Mutating a nanobody against a Halosimplex DUF7344 protein

The target is a DUF7344 domain-containing protein from Halosimplex, possibly a single domain of it: MTVDDEDELDTAFELLADRRRRAVVEFLRAAPRGALELPALVDAVATECEADPDALASSLHHRHLPKLDDAGVVEFDREEGVVSYDSHPLVERCLDVAQSYRSDQWMHRSSKSD

The starting nanobody, numbered sequentially along its chain, is: EVQLVESGGGLVQPGGSLRLSCAASGRTFNVRMLGWFRQAPGKGRELVASISRRIGSTYYPDSVEGRFTISRDNAKRMVYLQMNSLRAEDTAVYYCAAEVVLEDGSLEDYWGQGTQVTVSS

Backbone model:
Amino acid sequence: MTVDDEDELDTAFELLADRRRRAVVEFLRAAPRGALELPALVDAVATECEADPDALASSLHHRHLPKLDDAGVVEFDREEGVVSYDSHPLVERCLDVAQSYRSDQWMHRSSKSD
Amino acid sequence: EVQLVESGGGLVQPGGSLRLSCAASGRTFNVRMLGWFRQAPGKGRELVASISRRIGSTYYPDSVEGRFTISRDNAKRMVYLQMNSLRAEDTAVYYCAAEVVLEDGSLEDYWGQGTQVTVSS
Repeated sequence: MTVDDEDELDTAFELLADRRRRAVVEFLRAAPRGALELPALVDAVATECEADPDALASSLHHRHLPKLDDAGVVEFDREEGVVSYDSHPLVERCLDVAQSYRSDQWMHRSSKSD
Repeated sequence: EVQLVESGGGLVQPGGSLRLSCAASGRTFNVRMLGWFRQAPGKGRELVASISRRIGSTYYPDSVEGRFTISRDNAKRMVYLQMNSLRAEDTAVYYCAAEVVLEDGSLEDYWGQGTQVTVSS
């Protein structure tokens, strides 16, 4: 593992420390052709995160999407209002670990035997 | 309240396949995860597949990875478990389960009655 690999890892963890940014990538990864129009993305993420849609739209547009775009995880076309995702193996592996953690917590809560 | 009804269990030879179905009804909008657990005689309940309700992210433990596949049909409110390459150690009662997030943020689990899967030669 090189110094550049450590920086990439630090960036991925920083980006993925926010539930809203994780949901953005997961919805885009699941979307046909890896892209969603901003209003549809806002609605999906607001529902997933139980967030106010108007506040979320503002924070996605001005903070979270630019942060993901600057890191090369998504492409945010502000003029067309489209967010796209191609493939980011490190981010995808991190998201897979998050899902396995949630499932392990469910298993431990539910597997108690008496 | 969420109600879950499993079907599709039965007797199958080693190496065979079965597909389990789970029909969900009731107040399902707060469901966070759906999944299949199994319980063999004398053992604890074990998760064998989960799927997040909105996004559809899946998880499988190593014991079934590559052999079992969870899927859903949201329009029909159905969850499925395709089980391939079955082994004797897969013999268990299989339960469909839903994890619900309550208004206070706490979690509540709902369970079906279970369906028996028996793998024997």

None of these binders has been made or assayed, so every structure and every effect on binding is a prediction.

1. What does M33L+V101K+E103R, spanning CDR1 and CDR3, do to the starting design? The modelled interaction stays about the same. The binder's M33 rests against target S103 and W106, and leucine keeps only the tryptophan contact. K101 forms a salt bridge with target E50 where valine had no steady partner, while binder position 103 has none before or after. A small loss and a small gain may cancel. The starting design remains the current lead.

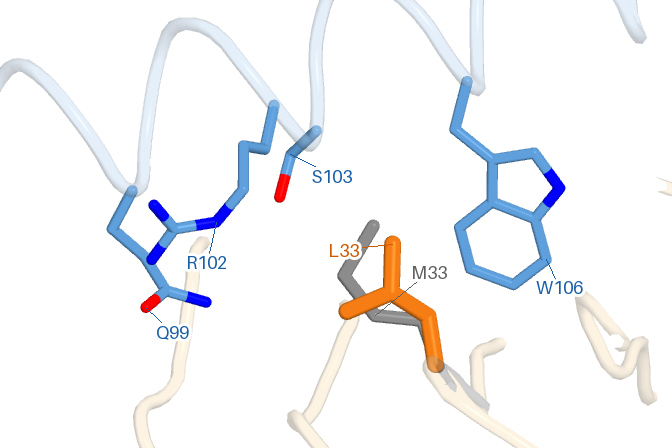
M33L near target Q99, R102, S103 and W106, with the old side chain in gray, the new one in orange and target residues in blue. In every panel, a dashed line is a polar contact in that particular model; the text counts only contacts that most of the models share.

2. How does E99R in CDR3 fare? It weakens the modelled interaction. The binder's E99 packs against target W106 and R109 and forms a salt bridge with the latter, whereas the variant cannot be placed on the target with confidence. Reversing the charge probably turns that attraction into repulsion, and the glutamate stays.

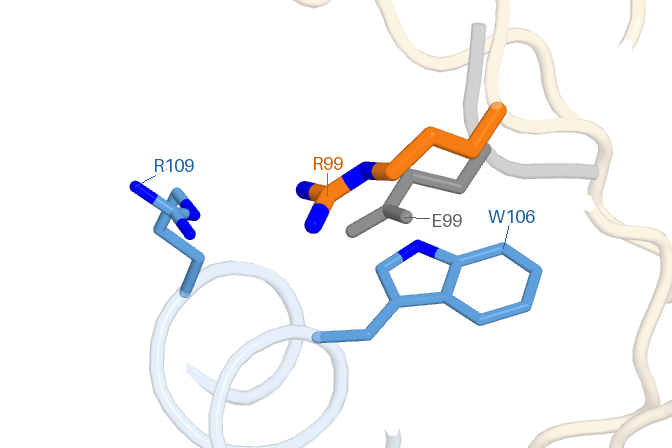
E99R with target W106 and R109.

3. What happens with A97G, at the base of CDR3? The modelled interaction hardly changes. The binder's A97 lays its methyl group against target W106. Glycine only grazes that ring, and the binder's framework L47 loses contact with it too. The methyl seems dispensable, but removing it brings no gain, so the current lead keeps alanine.

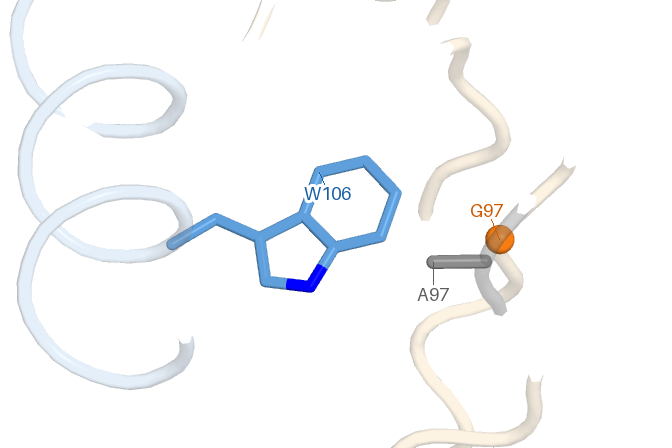
A97G beside target W106.

4. What is the effect of L34Q+R54K, in CDR1 and CDR2? The modelled interaction gets weaker, and neither mutation is kept. The binder's L34 only brushes target W106, and its R54 lies against target T47. The variant has no reliable bound structure. Position 34 usually points into a nanobody's core, where glutamine would be unwelcome, and lysine lacks arginine's broad, flat tip. Either could be responsible.

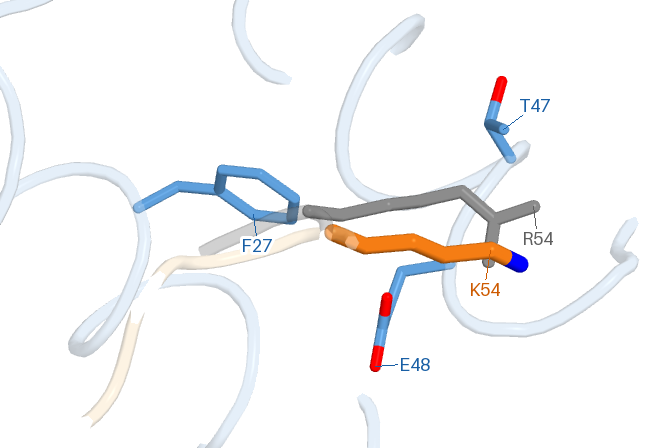
R54K with target F27, T47 and E48.

5. Where does Y59R in CDR2 leave the design? With a weaker modelled interaction, so the current lead stands. The binder's Y59 packs against target S100 and S103 and hydrogen-bonds to target D104. An arginine might be expected to pair with that aspartate, yet no dependable binding arrangement emerges. Perhaps the long, flexible side chain sits poorly against this stretch of helix, though the contacts do not settle it.

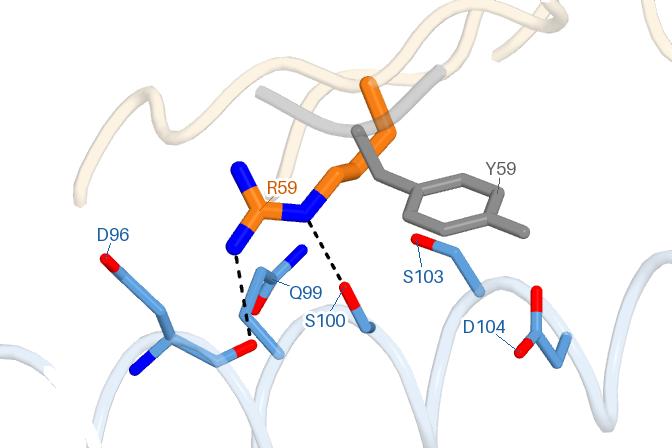
Y59R among target D96, Q99, S100, S103 and D104.

6. How does I55L+A98T, in CDR2 and CDR3, compare with the current lead? Its modelled interaction is weaker, and it is set aside. The binder's I55 nestles against target E26 and F27, while its A98 scarcely reaches target W106. The variant's placement is uncertain. Leucine branches differently from isoleucine and may fit F27 less well, or threonine may crowd the base of CDR3; the two effects cannot be separated.

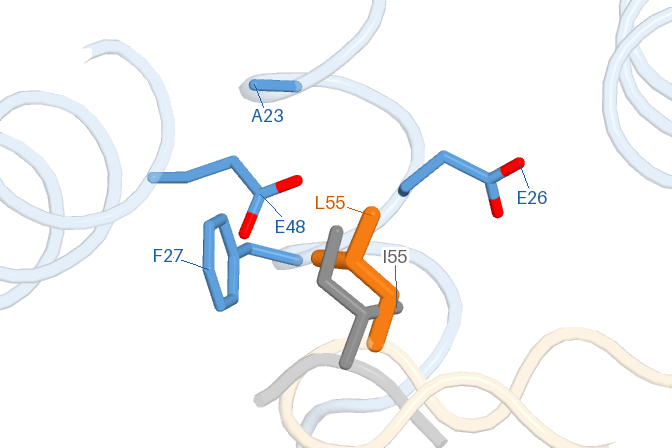
I55L with target A23, E26, F27 and E48.

7. What comes of Y59D+V101K, in CDR2 and CDR3? The modelled interaction gets stronger, and this variant becomes the current lead. Like the tyrosine, the binder's D59 packs against target S100 and S103, but it hydrogen-bonds to S100 instead of D104. K101 just reaches target E50, where valine made no lasting contact, and the binder's S50 comes away from target W106. A short hydrogen-bond acceptor may suit the serines better than tyrosine or arginine does, but neither mutation is tested alone, so the credit belongs to the pair.

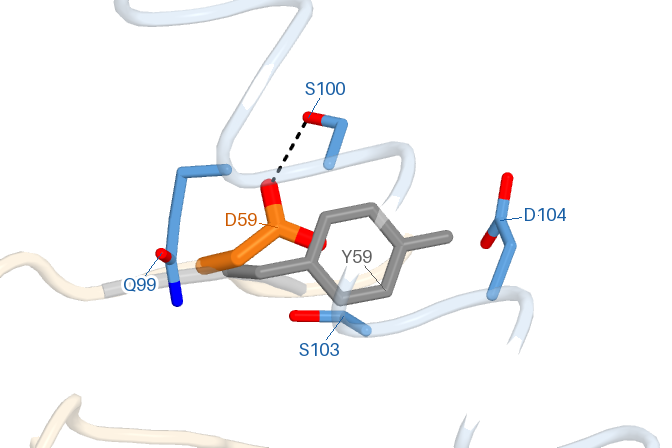
Y59D with target Q99, S100, S103 and D104.

8. What does G35K+T58I+L107M, with a mutation in each CDR, do? It makes the modelled interaction much weaker and is dropped. In the current lead, binder G35 and T58 lightly touch target W106 and Q99 respectively, and binder L107 packs against target R109. The variant finds no convincing position on the target. A lysine in place of glycine could take up the room W106 needs, although the other mutations may contribute.

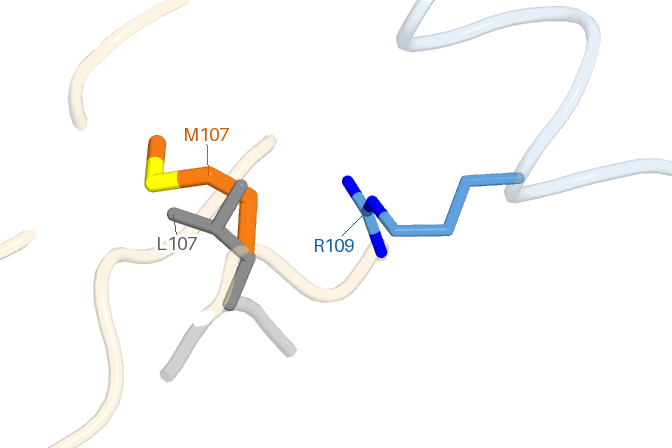
L107M near target R109, with the variant laid onto the earlier design's pose.

9. What follows from D109E in CDR3? The modelled interaction weakens sharply. The binder's D109 hydrogen-bonds to target W106 and S110 and forms a salt bridge with target R109, while the glutamate variant has no trustworthy pose. Since the charge is unchanged, geometry is the likely cause: an extra methylene could push the carboxylate past its partners. Aspartate is retained.

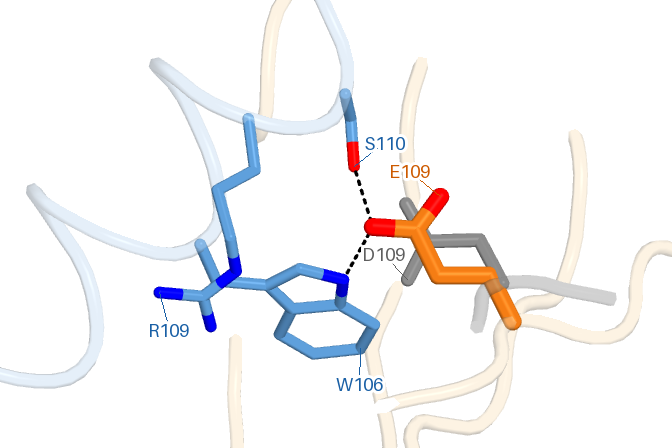
D109E with target W106, R109 and S110.

10. How does the design respond to S52R in CDR2? Its modelled interaction strengthens, and the mutation joins the current lead. The binder's serine only skims target Q99, whereas arginine forms salt bridges with target E26 and E48 and lies along target Q99 and R102. Pairing with the acids apparently outweighs the like charge of R102. Nearby, binder S50 regains target W106, binder S57 trades packing on target Q99 for a hydrogen bond to it, and binder D59 gains a hydrogen bond to target S103.

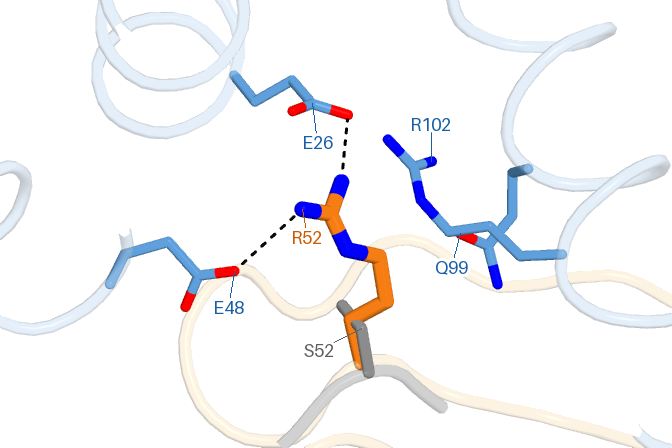
S52R among target E26, E48, Q99 and R102.

11. What does D109W do in CDR3? The modelled interaction becomes far weaker, and the current lead is unchanged. At this stage the binder's D109 packs against target W106 and hydrogen-bonds to both it and target S110. With tryptophan, the complex cannot be modelled reliably. The bulky ring cannot accept hydrogen bonds as a carboxylate does, and it probably has too little room.

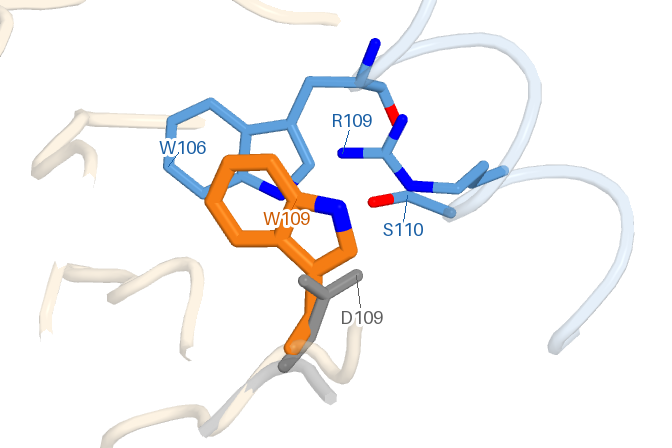
D109W with target W106, R109 and S110, the variant laid onto the earlier design's pose.

12. How does A98P+D109Y, both in CDR3, turn out? The result is a much weaker modelled interaction, with no credible bound pose, and it is discarded. The binder's A98 has only a glancing contact with target W106, but proline could distort the strand leading into the loop. Tyrosine removes the aspartate that bonds to target W106 and S110. The outcome fits a need for a short acid at binder position 109, though proline may share the blame.

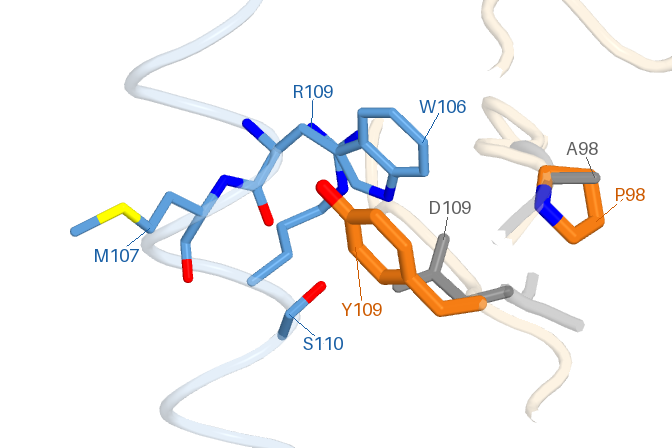
D109Y and A98P near target W106, M107, R109 and S110, with the variant laid onto the earlier design's pose.

13. What is the result of G35D+L107F, in CDR1 and CDR3? Again the modelled interaction is far weaker, so neither mutation goes forward. Binder G35 sits at the edge of target W106 and binder L107 against target R109, and the variant's position is unresolved. Both variants that give position 35 a side chain fare badly, suggesting that the space must stay open. Both also change L107, however, so the leucine could be what matters.

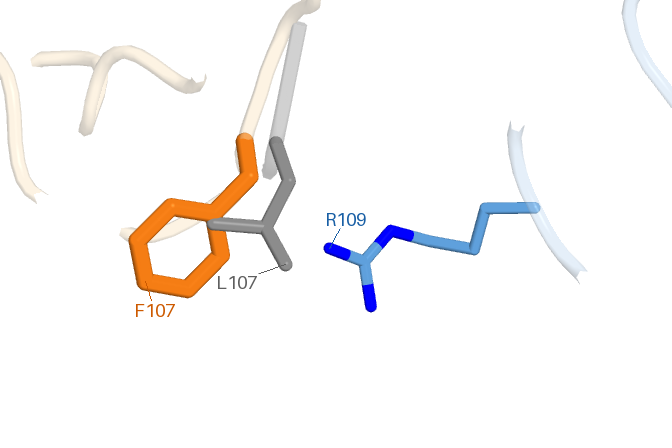
L107F near target R109, with the variant laid onto the earlier design's pose.

14. How does E99D in CDR3 affect the current lead? It leaves the modelled interaction essentially level and is not adopted. Aspartate preserves both the packing on target W106 and the salt bridge with target R109, although the binder's D109 no longer packs on W106. Taken with E99R, this suggests that charge matters more than length at binder position 99.

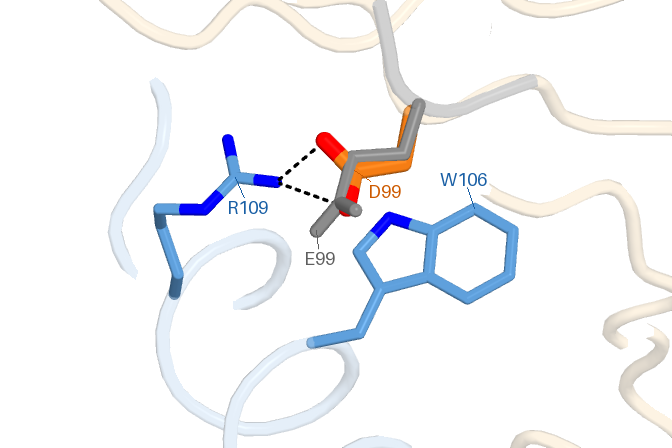
E99D with target W106 and R109.

15. What does S57R in CDR2 bring? A stronger modelled interaction, making this the current lead. The binder's serine offers a hydrogen bond to target Q99. Arginine stretches across target E26, R29, L95 and Q99 and forms salt bridges with target E26, E92 and D96. This acidic cluster seems to more than offset the positive charge of R29. Meanwhile binder R52 gives up its salt bridge with E26, and binder S50 leaves target W106 and gains a hydrogen bond to Q99.

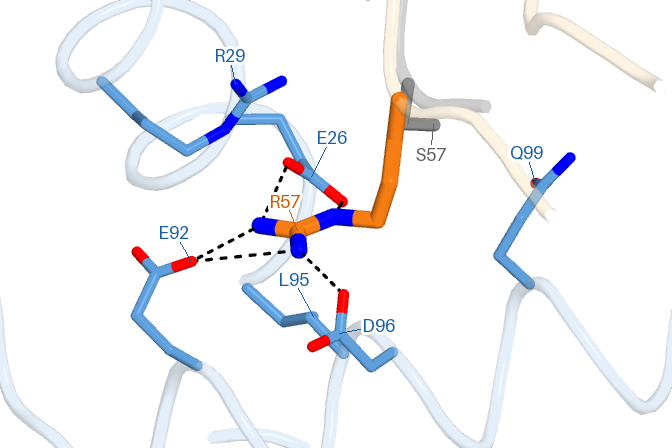
S57R among target E26, R29, E92, L95, D96 and Q99.

16. What happens with S50T in CDR2? The modelled interaction is about as strong as before, so the current lead holds. Threonine keeps the serine's hydrogen bonds to target Q99 and S103 and adds packing against target S103 and W106. The binder's L47 loses its contact with W106, which may cancel the benefit of the added methyl group.

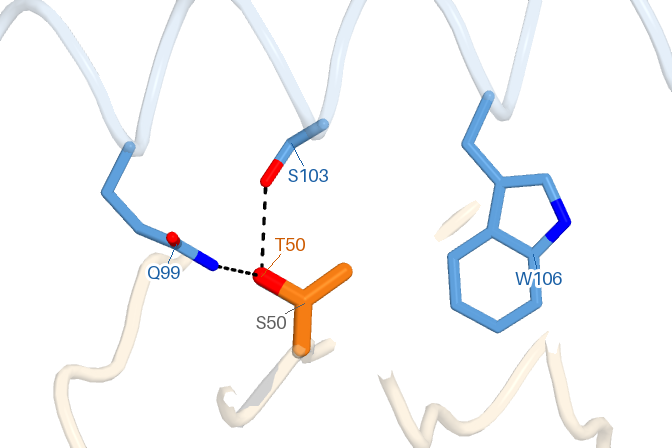
S50T with target Q99, S103 and W106.

17. How does F29D+S50T+V100T, spread over all three CDRs, perform? The modelled interaction grows stronger, and all three mutations are kept. The binder's T50 makes the same contacts as in the previous variant, and L47 again lets go of target W106. Binder F29 only brushes target T47, and neither D29 nor either residue at binder position 100 has a steady partner. Binder R54, however, now packs against target E48 and hydrogen-bonds to the backbone of target A44. Since S50T alone is neutral, the other mutations probably matter, perhaps by letting the loops settle differently, but their own contacts do not explain the gain.

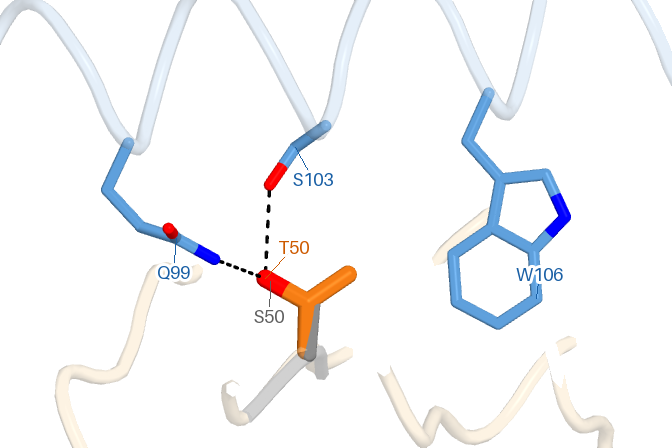
S50T, as part of this variant, with target Q99, S103 and W106.

The best design carries F29D+S50T+S52R+S57R+Y59D+V100T+V101K. Its modelled interaction is far stronger than that of the starting design, and its interface is predicted with confidence.

Its sequence is: EVQLVESGGGLVQPGGSLRLSCAASGRTDNVRMLGWFRQAPGKGRELVATIRRRIGRTDYPDSVEGRFTISRDNAKRMVYLQMNSLRAEDTAVYYCAAETKLEDGSLEDYWGQGTQVTVSS

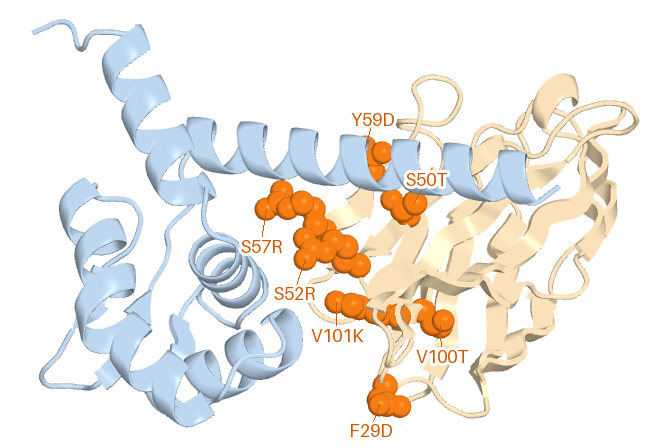
The whole final complex, with the target in pale blue, the binder in pale orange and the side chains that differ from the start as orange spheres.

The predictions favor a binder that meets the target's acidic patch with long, positively charged side chains from CDR2. Arginines at binder positions 52 and 57 are the only mutations that help when made alone. In the final model, R52 pairs with target E26 and E48, and R57 with target E26, E92 and D96. Binder R54 also pairs with E48, beside the binder's I55 on target F27. Along target Q99, S100 and S103, the favored residues are short and polar: serine or threonine at binder position 50 and, in the company of K101, aspartate at 59. That lysine reaches target E50.

Target W106 is the center of the packing, surrounded by binder M33, F37, T50, A97, E99 and D109. Here the predictions favor an acid of either length at binder position 99, facing target R109, and specifically aspartate at binder position 109, hydrogen-bonded to W106. They argue against arginine at binder positions 59 and 99, and against anything longer or bulkier at 109. Changes at binder positions 34, 35, 54, 55, 58, 98 and 107 weaken the modelled interaction in the combinations tried, so their individual roles are uncertain and the original residues are the safer choice.